Designing a minibinder against a Phocaeicola amidohydrolase-related protein

The target is an amidohydrolase-related domain-containing protein from Phocaeicola.

Target sequence: MPTQDAVYQNIRYHGKKEGVPVVDDNGRVLSEVVRVMEICAEANIIFATGHSSSEESITLARKAREVGVRKCVVTHANSGIWKMTHDQIKRCIDLGAWMEYSYITNLWGPGTGLPDFERMSDKEFADFARIAPQRSIITTDLGQVGMPHPVDGMRRCILALLENGLAQKQVDFMVRSNPAQLVGLSVSE

Starting binder sequence: SSSRRYLFELLLGISENLAFANDNYREEFRELAEFFIEVFNLDISEEELEETLEEIYEVFDYERENR

All structures and outcomes described here are computed by a structural model, so they are plausible predictions that no measurement has checked.

1. The binder substitution E9A is predicted to diminish binding relative to the starting design, which is the initial reference. E9 lies in the binder's first helix, where it forms a salt bridge with target R176, hydrogen bonds to the side chain and backbone of target S188, and rests against V187. Alanine has neither the reach nor the polar atoms for this arrangement, which probably explains why the model cannot place the variant reliably. E9 stays.

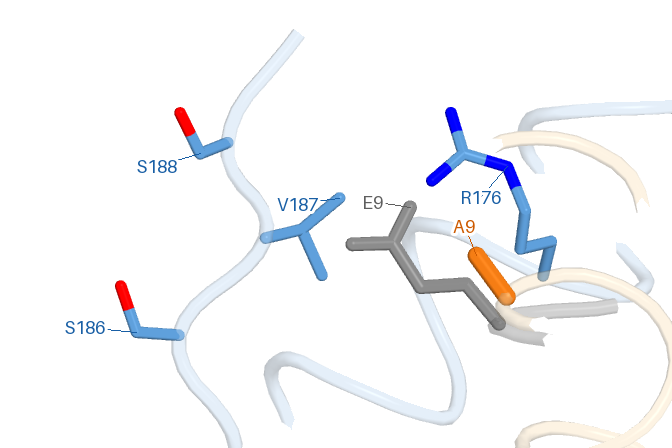
Binder substitution E9A beside target R176, S186, V187 and S188, with the old side chain in gray, the new one in orange and target residues in blue. The close-ups each come from a single predicted structure, whose polar contacts are dashed; the discussion ignores those that don't recur across predictions.

2. Combining Y6F in the first helix with E63I in the third gives a design that is less likely to bind, by the model. In the reference, binder Y6 hydrogen bonds to target D172 and leans on R176, while binder E63 hydrogen bonds to target T3 and touches M1. Both substitutions remove hydrogen-bonding groups, and the docking becomes uncertain. Either loss could be responsible, and neither change is kept.

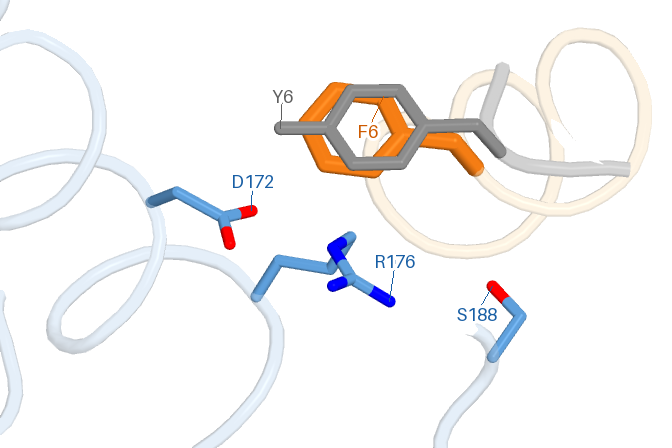
Binder substitution Y6F with target D172, R176 and S188.

3. E9S is predicted to be deleterious. Serine can hydrogen bond, but it is much shorter than glutamate, and the model finds no dependable arrangement for the complex. Together with the alanine result, this suggests that polarity alone is insufficient: position 9 seems to need enough length to carry a polar group to target R176 and the loop around S188. The reference is unchanged.

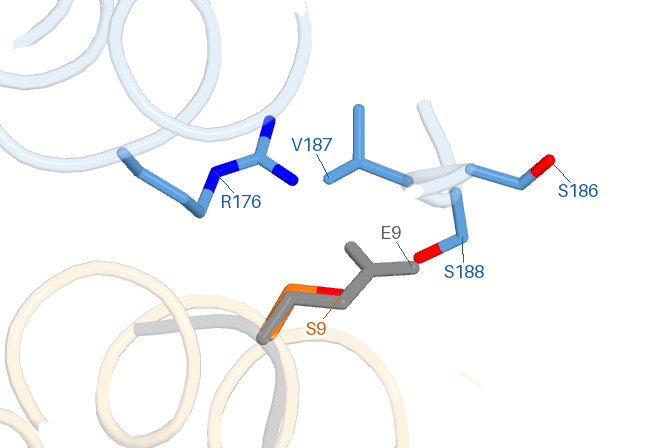
Binder substitution E9S with target R176 and loop residues S186 to S188.

4. A design carrying E9Y, L32I and F35L is far less likely to bind, by the model. Tyrosine puts a bulky ring where the flexible glutamate met target R176. In the binder's second helix, L32 normally touches target V151, and F35 lies across target R155, I158 and L159. Isoleucine and leucine keep these positions hydrophobic but alter their shape. With no trustworthy structure for the variant, the loss cannot be assigned to any one substitution, and all are discarded.

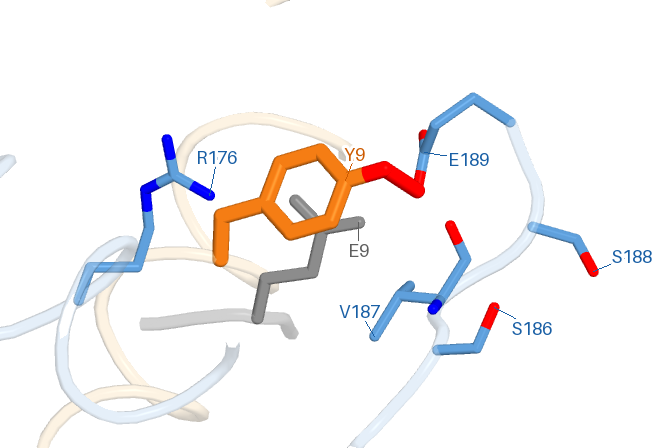
Binder substitution E9Y with target R176 and loop residues S186 to E189.

5. E31Y, in the second helix, is predicted to boost binding. The glutamate forms a salt bridge with target R155. The tyrosine hydrogen bonds to the same arginine and also lies against both it and target V151. The binder shifts as well, bringing its I14 against target V175 and its L18 against target M154. An exposed salt bridge competes with water and is often worth little, so a plausible reading is that the ring adds buried surface while preserving a polar link. This design becomes the reference.

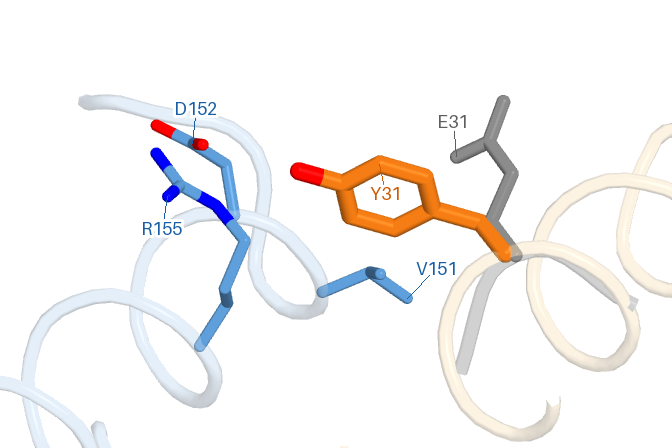
Binder substitution E31Y with target V151, D152 and R155.

6. The model predicts that N22T, in the loop between the first two helices, diminishes binding. Asparagine and threonine both only graze target H149, so the local contacts do not explain the result. The binder does move, however. Its F40 gains contact with target D172, but its I14, L18 and E28 lose contact with target V175, M154 and V151, respectively. The branched threonine may favor a different loop shape and so reposition the helices. N22 is retained.

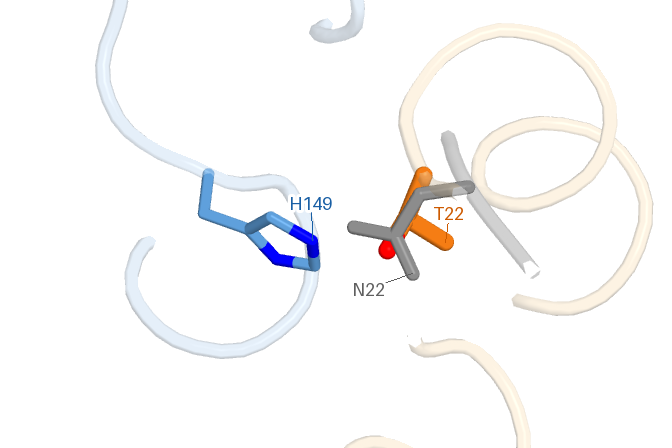
Binder substitution N22T with target H149.

7. Together, E16N and F40L are predicted to be strongly deleterious. In the reference, E16 of the first helix rests on target Y8, and F40 of the second helix rests on target Q168. Both replacements are smaller than the originals and may fall short of these partners, but the variant's placement is too uncertain to check this. The design does not separate the two effects, and the reference stands.

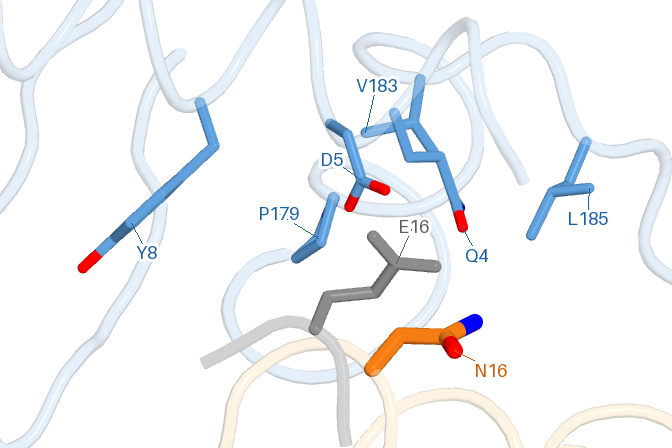
Binder substitution E16N with target residues including Q4, D5, Y8 and V183.

8. Introducing L10Y, E16I and N17E along the first helix is predicted to boost binding greatly. Binder L10 touches only target R176, whereas Y10 lies against D172, V175 and R176 and hydrogen bonds to D172. Binder I16 meets the hydrophobic target V7, where E16 met Y8. Binder N17 hydrogen bonds to the backbone of target I138, while the longer E17 bonds to the backbone of T140 and D141 and to the T140 side chain. A carboxylate is well suited to a loop that offers backbone amides and a hydroxyl. As the binder resettles, its Y6 leaves target D172 for S188 and E189, and its E9 loses contact with target V187. Each substitution has a chemical rationale, but none can be credited alone. All three enter the new reference.

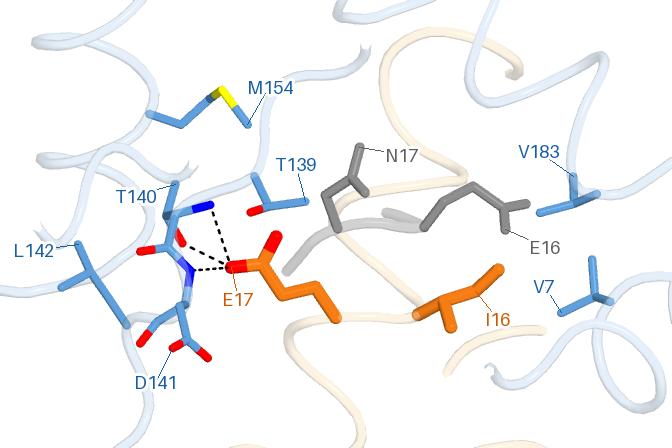
Binder substitutions N17E and E16I with target residues including V7, T140 and D141.

9. With F35E and F40D, the design is much less likely to bind, by the model. Binder F35 covers target R155, I158 and L159, and binder F40 now touches target Q168, D172 and V175. These surfaces are partly hydrophobic, and burying a carboxylate against them would mean stripping away its water. D40 could also be repelled by target D172. Any attraction between E35 and target R155 appears not to compensate, since the model settles on no reliable complex. Both phenylalanines stay.

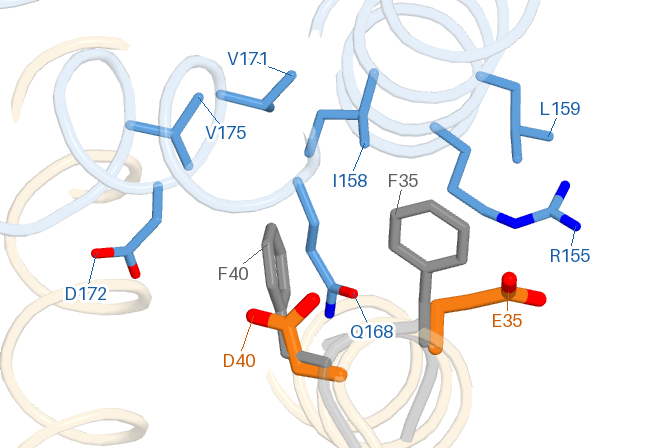
Binder substitutions F35E and F40D, overlaid on the reference pose, with target R155, I158, L159, Q168, V171, D172 and V175.

10. The pair E9Q and G13H, a turn apart in the first helix, is predicted to be beneficial. Q9 keeps the glutamate's contacts with target R176 and A180, replaces the salt bridge to R176 with a hydrogen bond, and bonds to the backbone of target S186 instead of S188. Binder G13 has no consistent partner, whereas H13 reaches target P179. Binder Y6 gives up its contact with target S188 and its hydrogen bond to E189. At least alongside H13, position 9 therefore needs no charge, which fits the idea that length and hydrogen bonding matter there. Histidine may fill a gap or steady the helix, though its share of the gain is not isolated. Both substitutions are carried forward.

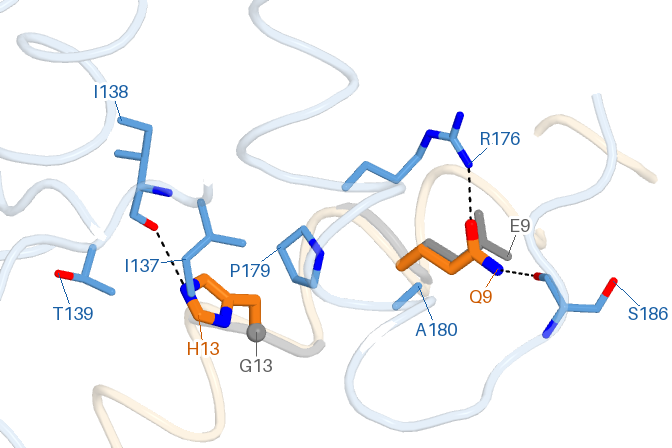
Binder substitutions E9Q and G13H with target residues including R176, P179, A180 and S186.

11. On its own, F40L is predicted to diminish binding sharply. In the current reference, the phenylalanine spans target Q168, V171, D172 and V175 along one helix. Leucine is also hydrophobic, yet the model can no longer dock the binder with confidence, so the size and flat face of the ring probably matter. F40L may thus also account for much of the loss in design 7, although that design had a different reference. F40 is kept.

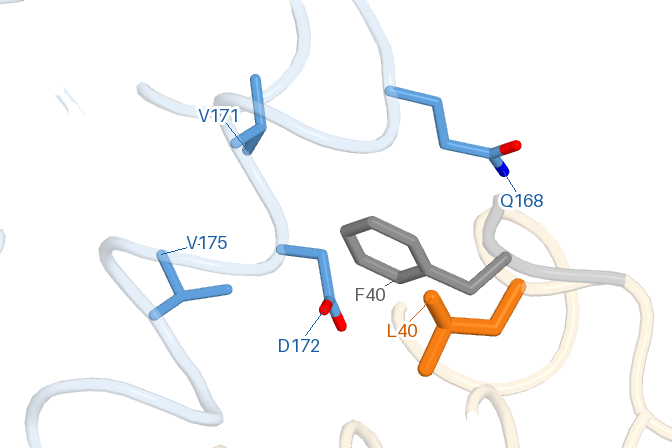
Binder substitution F40L, overlaid on the reference pose, with target Q168, V171, D172 and V175.

12. S2R, at the start of the first helix, is predicted to be neutral. The serine has no lasting contact with the target, and the arginine only brushes target E189. Their charges are complementary, but a glancing encounter between chain ends that are likely to be mobile and wet would be expected to add little. The reference keeps S2.

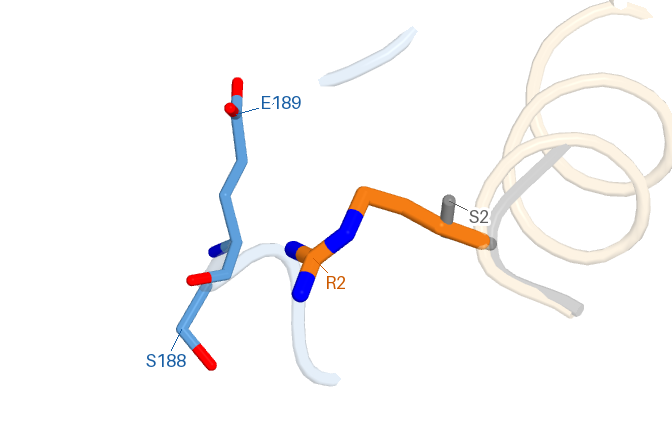
Binder substitution S2R with target S188 and E189.

13. By the model, E17F with F35L makes binding far less likely. A phenylalanine at binder position 17 cannot accept the hydrogen bonds that glutamate receives from target T140 and D141. A leucine at position 35 offers less surface to target R155, I158 and L159. Either change could explain why the complex is no longer well defined, and neither is adopted.

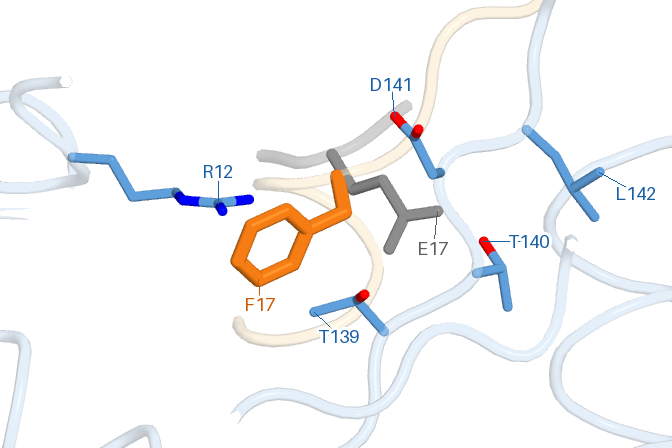
Binder substitution E17F with target R12 and residues T139 to L142.

14. The combination of A21Y, N22S and F40K is predicted to be highly deleterious. In this reference the binder's loop lies close to a target loop: A21 touches target G143, while N22 makes a backbone-to-backbone hydrogen bond with G143 and touches V145. Tyrosine may crowd this junction, and serine shortens the side chain next to it. Lysine brings a charge to the site that F40 occupies beside target V171 and V175. The variant has no dependable placement. Design 11 makes the loss of F40 a reasonable suspect, but the loop changes may also contribute. The reference remains as it is.

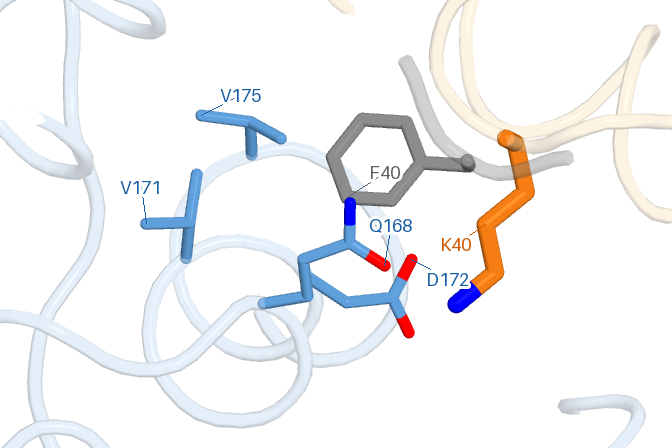
Binder substitution F40K with target Q168, V171, D172 and V175.

15. Pairing I16M with F35A is predicted to diminish binding greatly. Binder I16 touches target V7 and Y8, whereas M16 turns to target V183. A35 loses the ring's contacts with target I158 and L159 and scarcely reaches R155. Elsewhere, binder N22 lets go of target G143 and V145, and binder E28 leaves target V151. New contacts appear, from binder H13 to target V175, from F40 to target I158, and in a salt bridge from E38 to target R155, but they do not make up the difference. Uncovering the hydrophobic patch beneath F35 is a likely cause, although I16M cannot be excluded. Neither substitution is kept.

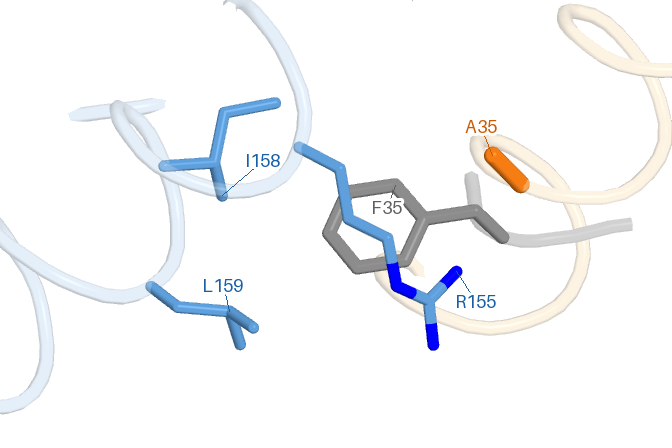
Binder substitution F35A with target R155, I158 and L159.

The best design overall is design 10, which carries E9Q, L10Y, G13H, E16I, N17E and E31Y. The model is confident of its interface and rates it far more likely to bind than the starting design.

Final binder sequence: SSSRRYLFQYLLHISIELAFANDNYREEFRYLAEFFIEVFNLDISEEELEETLEEIYEVFDYERENR

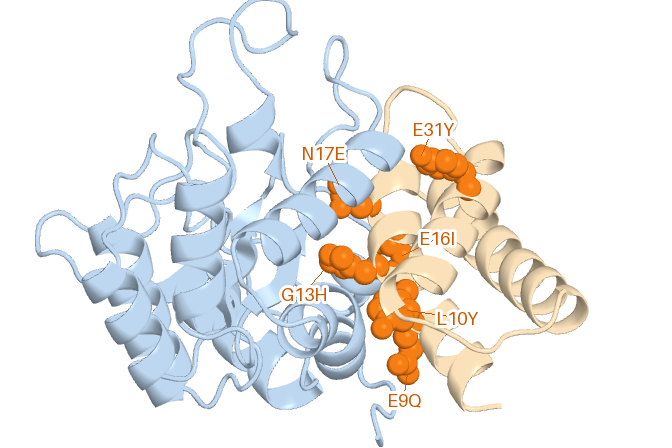
The whole final complex, with the target in pale blue, the binder in pale orange and side chains that differ from the start as orange spheres.

Against this target, the predictions favor aromatic side chains on the binder's second helix. F40 covers the target helix from Q168 to V175, F35 covers target R155, I158 and L159, and Y31 combines contact with target V151 and a hydrogen bond to R155. Single substitutions support the choices at 31 and 40. Every design that replaces F35 fares far worse in the model, but each also carries other changes.

On the first helix, the predictions favor side chains long enough to reach polar partners: glutamine or glutamate at 9 for target R176, tyrosine at 10 for target D172, and glutamate at 17 for the target loop at T140 and D141. Histidine at 13 adds contact with target P179, and isoleucine at 16 with target V7 and Y8. The support for positions 10, 13, 16 and 17 comes from combined substitutions.

The predictions disfavor short side chains at binder position 9, threonine at loop position 22, and smaller or charged replacements for the rings at 35 and 40. At position 40, even a seemingly conservative leucine is predicted to cost a great deal of binding.